User: The target is shikimate kinase from Catonella, and the binder is a nanobody.
Target sequence: MMKNIVLIGFMGSGKTTIGKSLEEKTDMVFVDTDELIEAYEGCKISEIFADKGEAYFRRLENETLKNLLASTDNKVISTGGGIIINQANIPLLKQLGKVFYLRIKPETVLERLEGDKTRPLLIGEDKLVKVEQLMTDRKELYEMAADKTIDTDGLSVSEIVGKILEDFT
Starting nanobody sequence: QVQLQESGGGLVQAGGSLRLSCAASGSLSDKDLTGWYRQAPGKEREFVAAIYKDGDISYADSVKGRFTISRDNAKNTVYLQMNSLKPEDTAVYYCAVLELLLGRRMYWGQGTQVTVSS

Predicted complex (target, then binder):
């Protein structure tokens, strides 16, 4: 009945880990839009930005979603963290399947950055404010695209997968 | 969110050299790309050189062997050493960074003019 599971959220929100666990526990096939783009272009995303520019990359994101719409269902689709920057992608995400926003706290993002000893003065209050501002700026777009929001902080992979499957089925 | 400020542009004779600098308001070592682009009057902005997160370096074919990109992470500064300059190198040169973790966008400086006279 449902077409696909679609995962959105910032990089580091657990989309890949959750998506692969869903693949393992179901008959669904995991795909990642960033990996599809890199495979198609034959190079890394940073190289695409360098050589072809941001507008070209946004077009590849859009085309990848259109190609997925034309392909077989029964996928867990992990998307790049910027997939909602081009708002034309939002209706495509909703057409693909049920969209789950894996929401992560700003503090957790900063923990992912804690290994950078070269910038100790930027780790404190000022860096958190910058991360919070970016996340606030993107929050409405993720919420517009999502059918369900899952707050992932403090939950295990199994717990998050269980919530997704309960809601999807 | 990263602020970038270019300097070191100017007027130079063909065959001469210039060194461009780009000071960043934050760390460059964690950026997925730090690079230089240029835009000549009436032309589209084009790639010149970049340093990737893993340390790999790429140059446009038109500048290979003449330009050298380098980065000083302690100073949050990226440089472009431009040797054997040609009139065709005349352009506004822009510093740029790509941040995939949070922003997923290119961030640009204001640019610095380089003019190479014949």
């Amino acid at each position: 009945m449902m077409k696909n599971i679609v995962l959105i959220g910032f990089m580091g929100s657990g989309k890949t880990t959750i998506g692969k666990s869903l693949e393992e526990k179901t008959d669904m096939v995991f795909v990642d839009t960033d990996e599809l783009i890199e495979a198609y272009e034959g190079c890394k995303i940073s190289e695409i930005f360098a050589d072809k520019g941001e507008a070209y990359f946004r077009r590849l994101e859009n085309e990848t979603l259109k190609n997925l719409l034309a392909s077989t269902d029964n996928k867990v689709i992990s998307t790049g963290g910027g997939i909602i920057i081009n708002q034309a992608n939002i209706p495509l995400l909703k057409q693909l399947g049920k969209v789950f926003y894996l929401r992560i706290k700003p503090e957790t993002v900063l923990e992912r950055l804690e290994g950078d000893k070269t910038r100790p003065l930027l780790i404190g209050e000022d860096k958190l404010v910058k991360v919070e501002q970016l996340m606030t700026d993107r929050k409405e777009l993720y919420e517009m695209a999502a059918d369900k929001t899952i707050d992932t902080d403090g939950l295990s992979v199994s717990e998050i997968v269980g919530k997704i499957l309960e809601d999807f089925t | 969110q990263v602020q970038l400020q270019e300097s070191g542009g100017g007027l130079v004779q063909a065959g001469g050299s210039l060194r461009l600098s780009c000071a960043a308001s934050g760390s460059l070592s964690d950026k997925d790309l730090t690079g230089w682009y240029r835009q000549a009057p009436g032309k589209e902005r084009e790639f010149v050189a970049a340093i990737y997160k893993d340390g790999d370096i790429s140059y446009a074919d038109s500048v290979k062997g003449r330009f050298t990109i380098s980065r000083d992470n302690a100073k949050n500064t990226v440089y472009l050493q431009m040797n054997s300059l040609k009139p065709e190198d005349t352009a506004v040169y822009y510093c740029a960074v790509l941040e995939l973790l949070l922003g997923r966008r290119m961030y640009w400086g204001q640019g610095t003019q380089v003019t190479v006279s014949s």
Everything said here about binding is inferred by computation; none of it has been observed in an experiment.

User: Residues are numbered sequentially along each chain. The first edit is Arg104→Tyr, in the binder's CDR3. Arg104 makes a salt bridge with the target's Asp34, packs against Gly81 and Gly82, and hydrogen-bonds through its backbone to Arg58. Is this mutant predicted to be worse at binding than the starting design?

Model: No, it's predicted to be better, and it becomes the current lead. Tyr104 swaps the salt bridge for a hydrogen bond to Asp34, keeps the backbone bond to Arg58, and packs on Asp34, Phe57, Gly80, Gly81 and Gly82. The likely gain is aromatic contact, especially with Phe57, at the cost of a charge pair.

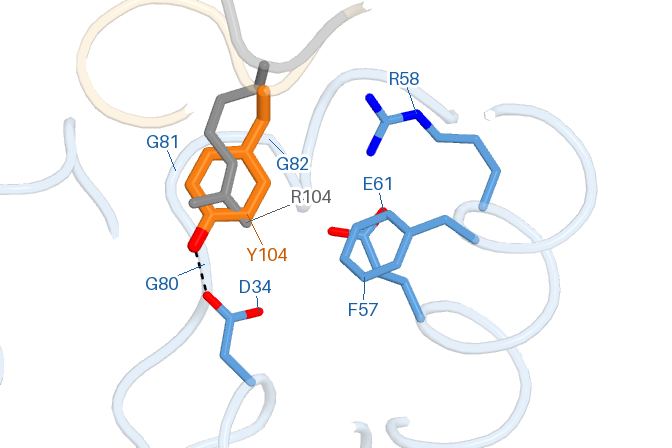
Arg104→Tyr beside the target's Asp34, Phe57, Arg58 and Gly80 to Gly82, with the old side chain gray, the new one orange and the target's residues blue. Here and below, any dashes link polar atoms that lie close in one sampled model; only those that persist from model to model count as bonds in the text.

User: Next, two edits together: Tyr52→Arg in CDR2 and Tyr107→Arg in CDR3. Tyr52 packs against the target's Ser46, Glu47 and Ala50, while Tyr107 only grazes Leu134 and Arg138. Do these edits render the binder less effective, by prediction?

Model: Yes, far less effective by prediction, so the current lead stays. The model cannot place either arginine dependably, which leaves no new contacts to read. One possible reason is that Arg107 brings positive charge towards the target's own Arg138, but the two edits can't be told apart.

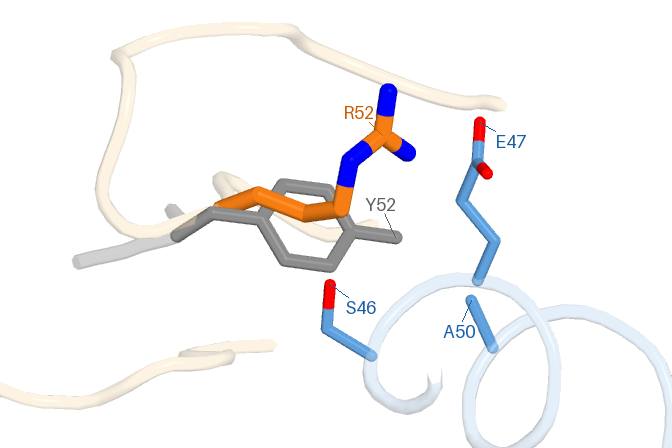
Tyr52→Arg near the target's Ser46, Glu47 and Ala50.

User: Now Tyr104→Leu alone. In the current lead, Tyr104 hydrogen-bonds to Asp34, packs on Phe57 and the Gly80 to Gly82 stretch, and uses its backbone to reach Arg58. Would this mutant be preferred over the current lead for engaging the target?

Model: No, the current lead is predicted to bind far better. Leu104 has no reliable modelled position. Leucine is greasy enough to pack, but it has neither an aromatic ring nor a side chain that can hydrogen-bond to Asp34, which probably matters here.

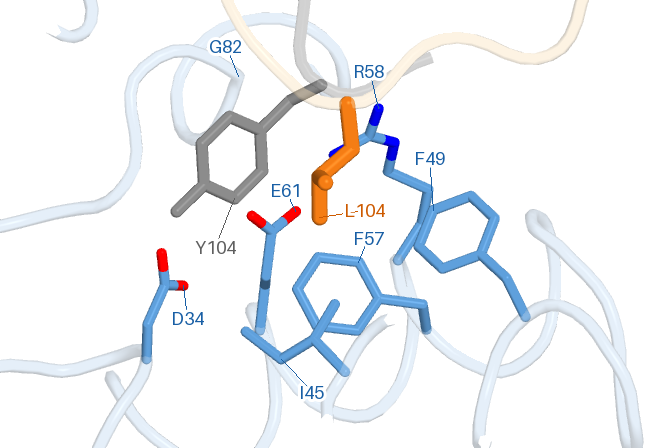
Tyr104→Leu near the target's Asp34, Phe57, Arg58 and Gly82.

User: What if Tyr104→Leu is paired with Leu102→Thr, also in CDR3? Leu102 packs on the target's Val109 and Leu134, and Tyr104 has the contacts just described. Is this mutant predicted to be worse than the current lead?

Model: Yes, far worse, and the current lead is unchanged. Neither new residue is placed with confidence. Threonine is smaller and more polar than leucine, so it may suit a greasy spot poorly. Still, Leu104 is predicted to do great harm by itself, so this mutant says little about position 102.

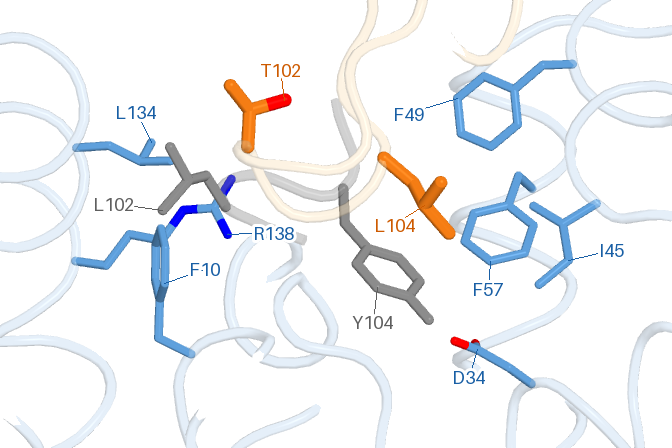
Leu102→Thr and Tyr104→Leu near the target's Asp34, Phe57, Leu134 and Arg138.

User: Consider Lys53→Trp in CDR2. Lys53 has no lasting contact with the target. Does the edit make the binder less effective, as modelled?

Model: Yes, it is predicted to be far less effective, and the current lead holds. Trp53 can't be placed reliably, and the contacts offer no explanation, since the old lysine wasn't holding anything. An apparently idle position is not necessarily a free one.

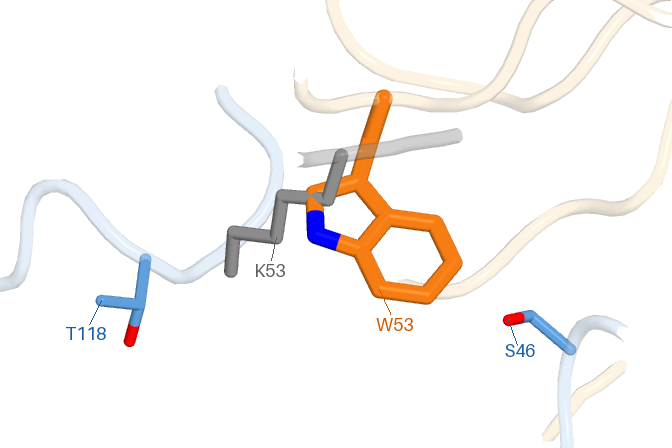
Lys53→Trp near the target's Ser46 and Thr118.

User: The next mutant joins Asp32→Asn in CDR1 with Tyr104→Asp in CDR3. Asp32 makes only a marginal contact with the target's Ser46; Tyr104 is the residue bonded to Asp34 and packed on Phe57 and the glycines. Would this mutant be expected to engage the target better than the current lead?

Model: No, the current lead is predicted to bind far better. Neither replacement settles into a trustworthy position. Asp104 would bring a negative charge towards the target's negative Asp34, a likely source of repulsion, though the share due to Asn32 is unknown.

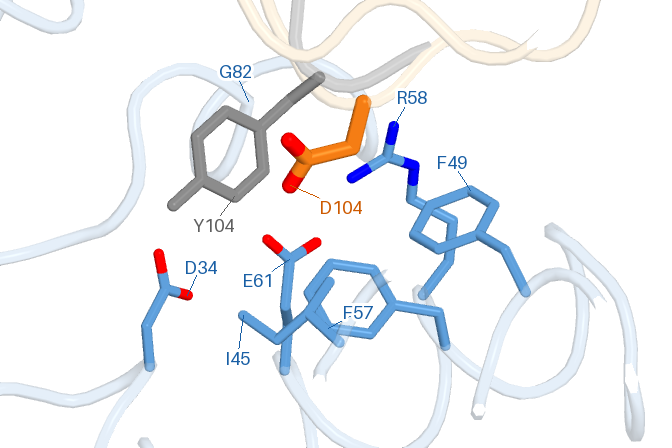
Tyr104→Asp near the target's Asp34, Phe57, Arg58 and Gly82.

User: Now Gly103→Leu with Tyr104→Arg, neighbours in CDR3. Gly103 hydrogen-bonds through its backbone to the target's Arg138, and Tyr104 still bridges Asp34, Phe57 and the glycines. Is this mutant predicted to be worse than the current lead?

Model: Yes, far worse, so nothing carries forward. The model is unsure where both side chains go. Arg104 gives up the aromatic ring, and Leu103 adds bulk where there was none; either could contribute, and the pair doesn't show which.

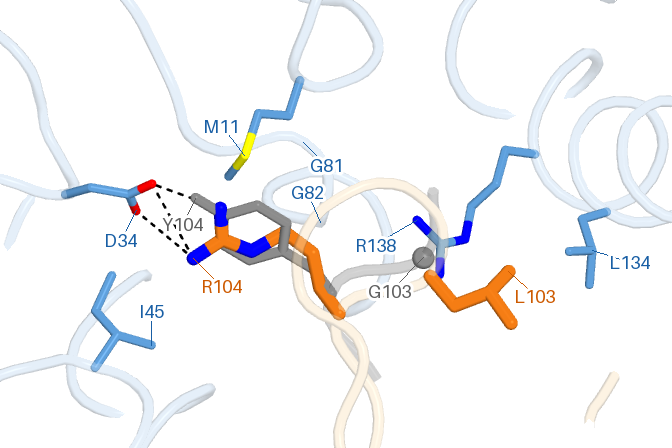
Gly103→Leu and Tyr104→Arg near the target's Asp34, Gly81, Gly82, Leu134 and Arg138.

User: Another CDR3 pair is Leu100→Tyr with Gly103→Thr. Leu100 packs only on the target's Ile45, and Gly103 offers its backbone bond to Arg138. Do these edits render the binder less effective, by prediction?

Model: No, more effective by prediction, and this mutant becomes the current lead. Tyr100 hydrogen-bonds to Asp34 and packs on Asp34, Ile45, Phe49 and Phe57. Thr103 keeps the backbone bond to Arg138 and adds packing on Leu134. Tyr104 gives up its bond to Asp34, but now packs on Phe10 and its side chain bonds to the backbone of Met11. Leu101 and Leu102 lose their contacts with Leu113 and Val109. Tyr100's added aromatic and polar contacts probably help, but the credit belongs to the pair.

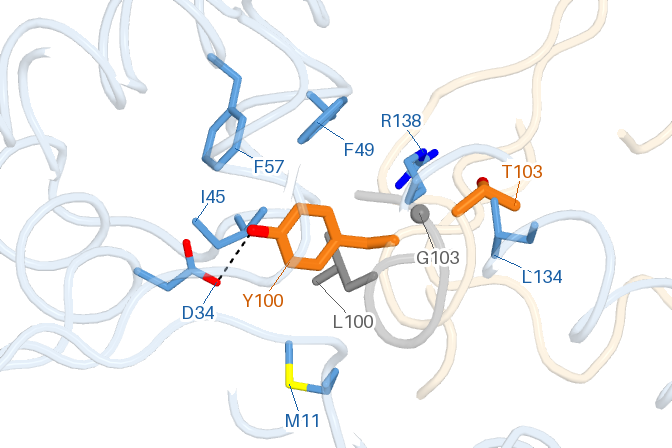
Leu100→Tyr and Gly103→Thr near the target's Asp34, Ile45, Phe49, Phe57, Leu134 and Arg138.

User: Next come Leu33→Phe in CDR1 and Tyr52→Phe in CDR2. Leu33 packs on the target's Ala50; Tyr52 packs on Ser46, Glu47 and Ala50. Would this mutant be expected to engage the target better than the current lead?

Model: Yes, it is predicted to bind better, and it takes over as the current lead. Phe33 reaches Ser46 and Phe49 as well as Ala50, while Phe52 keeps the same three contacts as the tyrosine. The larger aromatic side chain at 33 is a plausible source of the gain, though the edits were not separated.

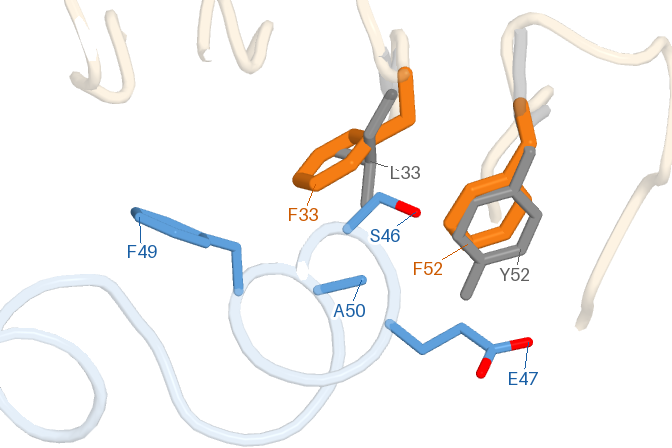
Leu33→Phe and Tyr52→Phe near the target's Ser46, Glu47, Phe49 and Ala50.

User: Now Tyr100→Glu with Met106→Lys, both in CDR3. Tyr100 bonds to Asp34 and packs on Ile45, Phe49 and Phe57. Met106 packs on Phe49 and makes a backbone hydrogen bond to the target's Glu54. Is this mutant predicted to be worse than the current lead?

Model: Yes, far worse, and the current lead remains. No dependable contacts emerge for either residue. Glu100 would set a negative charge near Asp34, and Lys106 would put a charge where methionine met Phe49. Both look unfavorable, but their effects can't be divided.

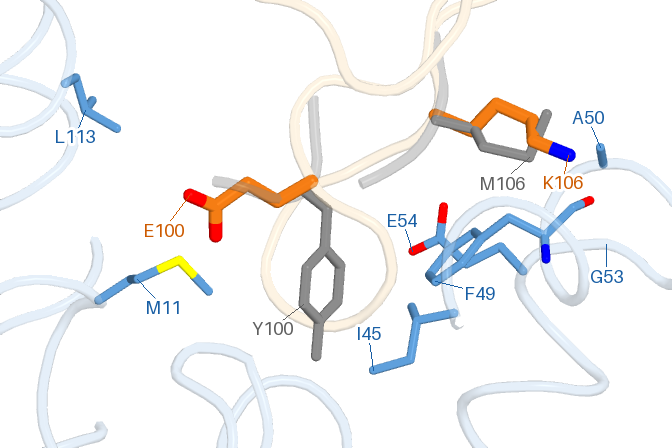
Tyr100→Glu and Met106→Lys, laid onto the earlier design's pose, near the target's Ile45, Phe49, Gly53 and Glu54.

User: A gentler-looking pair changes the same positions: Tyr100→Met and Met106→Leu. The old contacts are those just given. Do these edits make the binder less effective, as modelled?

Model: Yes, far less effective by prediction. Once more, the new side chains have no settled position. Met100 stays greasy but loses the aromatic ring and the means to hydrogen-bond to Asp34, which may be the larger loss. What Leu106 contributes is unclear.

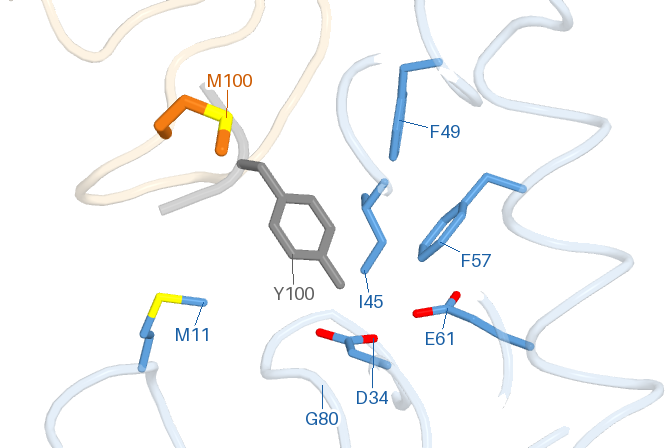
Tyr100→Met, laid onto the earlier design's pose, near the target's Asp34, Ile45, Phe49 and Phe57.

User: In CDR1, take Asp32→Leu with Phe33→Leu. Asp32 just brushes the target's Ser46, and Phe33 packs on Ser46, Phe49 and Ala50. Would this mutant be preferred over the current lead, by prediction?

Model: No, the current lead is predicted to bind far better. The model finds no firm place for either leucine. Leu33 is the starting residue, and returning to it gives up aromatic surface. Leu32 also removes a charge, so the size of the drop can't be pinned on one position.

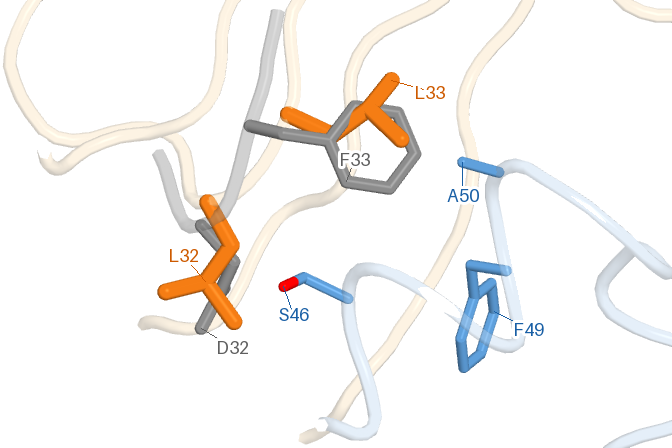
Asp32→Leu and Phe33→Leu near the target's Ser46, Phe49 and Ala50.

User: Tyr104→Arg now comes alone, restoring the starting residue in the current lead. Here Tyr104 packs on Phe10, Gly81 and Gly82, its side chain bonds to Met11's backbone, and its own backbone bonds to Arg58. Is this mutant predicted to be worse?

Model: Yes, far worse, so Tyr104 stays. Arg104 has no confident placement. The simplest inference is that the aromatic ring is worth more here than a positive charge, particularly with the target's Arg58 close by.

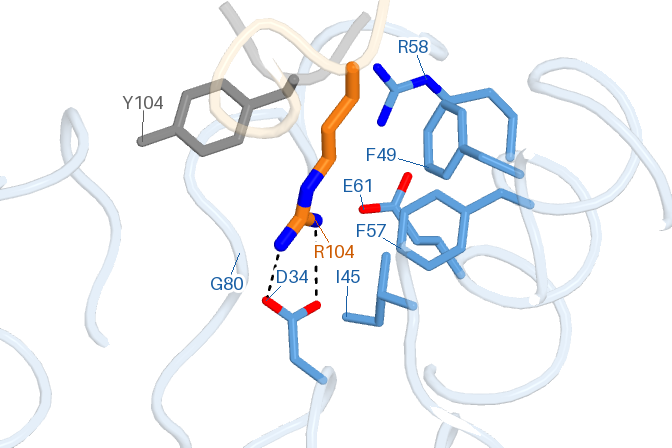
Tyr104→Arg near the target's Asp34, Phe49, Phe57 and Arg58.

User: Next, Asp30→Tyr in CDR1 with Ser58→Lys in CDR2. Neither old residue has a steady contact with the target. Do these edits render the binder less effective, by prediction?

Model: No, more effective by prediction, and this mutant becomes the current lead. Tyr30 packs on Arg119 and Pro120, and Lys58 forms a salt bridge with Glu47. Elsewhere, Tyr104 adds packing on Arg138 and Met106 on Gly53, while the binder's Tyr37 loses its packing on Ala50. New contacts from two formerly idle positions probably explain the gain, but not how it divides between them.

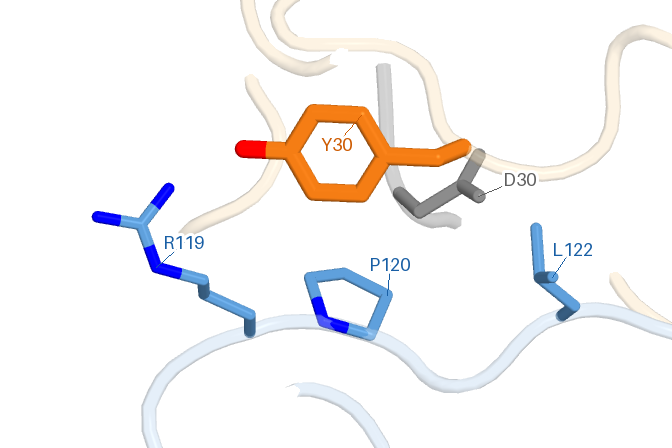
Asp30→Tyr, with the old binder laid onto the new pose, near the target's Arg119, Pro120 and Leu122.

User: One more CDR3 pair: Thr103→Tyr with Tyr104→His. Thr103 packs on Leu134 and bonds through its backbone to Arg138. Tyr104 packs on Phe10, Met11, Gly81, Gly82 and Arg138, and keeps its bonds to Met11 and Arg58. Would this mutant be expected to engage the target better than the current lead?

Model: No, the current lead is predicted to bind far better. The modelled pose shifts: Tyr103 packs on Phe10, Gly81, Gly82, Ile85 and Arg138, while His104 moves to Ile45 and Phe49. Tyr100 loses its hydrogen bond to Asp34 and its packing on Ile45. Losing those contacts may outweigh the new ones.

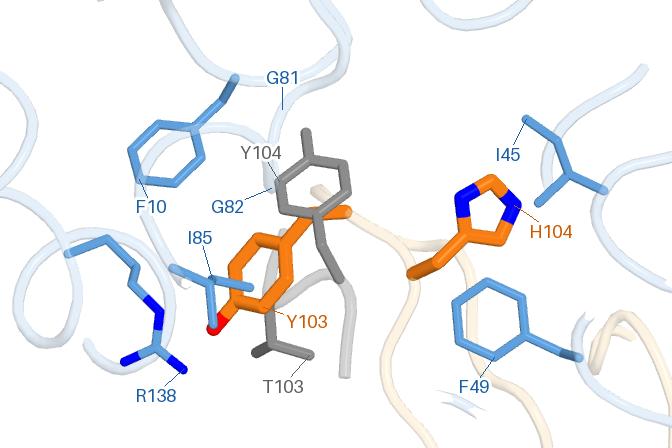
Thr103→Tyr and Tyr104→His near the target's Phe10, Ile45, Phe49, Gly81, Gly82 and Arg138.

User: Which design is best overall?

Model: The one carrying Asp30→Tyr and Ser58→Lys on top of the earlier accepted edits: Arg104→Tyr, Leu100→Tyr, Gly103→Thr, Leu33→Phe and Tyr52→Phe. It is predicted to bind far better than the start, and its interface is modelled with confidence.
Final nanobody sequence: QVQLQESGGGLVQAGGSLRLSCAASGSLSYKDFTGWYRQAPGKEREFVAAIFKDGDIKYADSVKGRFTISRDNAKNTVYLQMNSLKPEDTAVYYCAVLEYLLTYRMYWGQGTQVTVSS

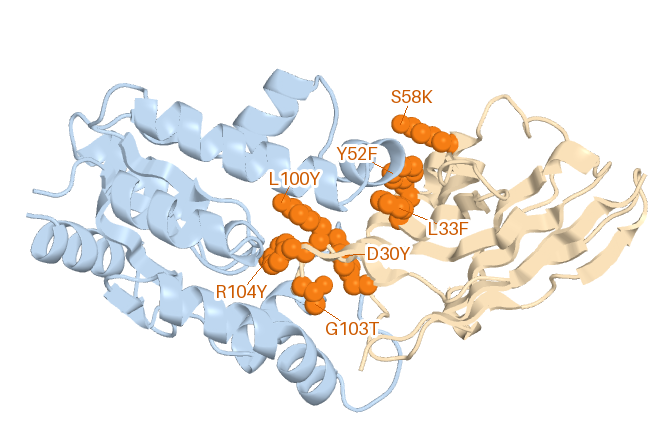
The whole final complex, with the target pale blue, the binder pale orange, and the side chains that differ from the start shown as orange spheres.

User: So what does this target want from a binder?

Model: The predictions favor aromatic side chains at the center. Position 104 has the clearest evidence: tyrosine beats arginine in two backgrounds and leucine in one, and in the final model it sits against Phe10, Met11 and the glycines. Tyrosine also looks right at 100, where it can pack on Ile45, Phe49 and Phe57 and hydrogen-bond to Asp34; glutamate and methionine fare badly there, though only alongside changes at 106.

Around Ser46, Phe49 and Ala50, the predictions favor phenylalanine at 33 and an aromatic at 52, with support that comes only from paired edits. At the edges, Tyr30 against Arg119 and Pro120 and Lys58 opposite Glu47 appear useful, again as a pair. Thr103 goes with a gain, whereas leucine and tyrosine there appear only in failing pairs. Leu102 and Met106 are best kept, since no tested mutant shows a better choice.

What to avoid is negative charge near Asp34, extra positive charge near Arg58 and Arg138, and the loss of aromatic rings at 100 and 104. Lys53→Trp adds a caution: a residue with no visible contact can still be costly to change, for reasons the contacts don't reveal.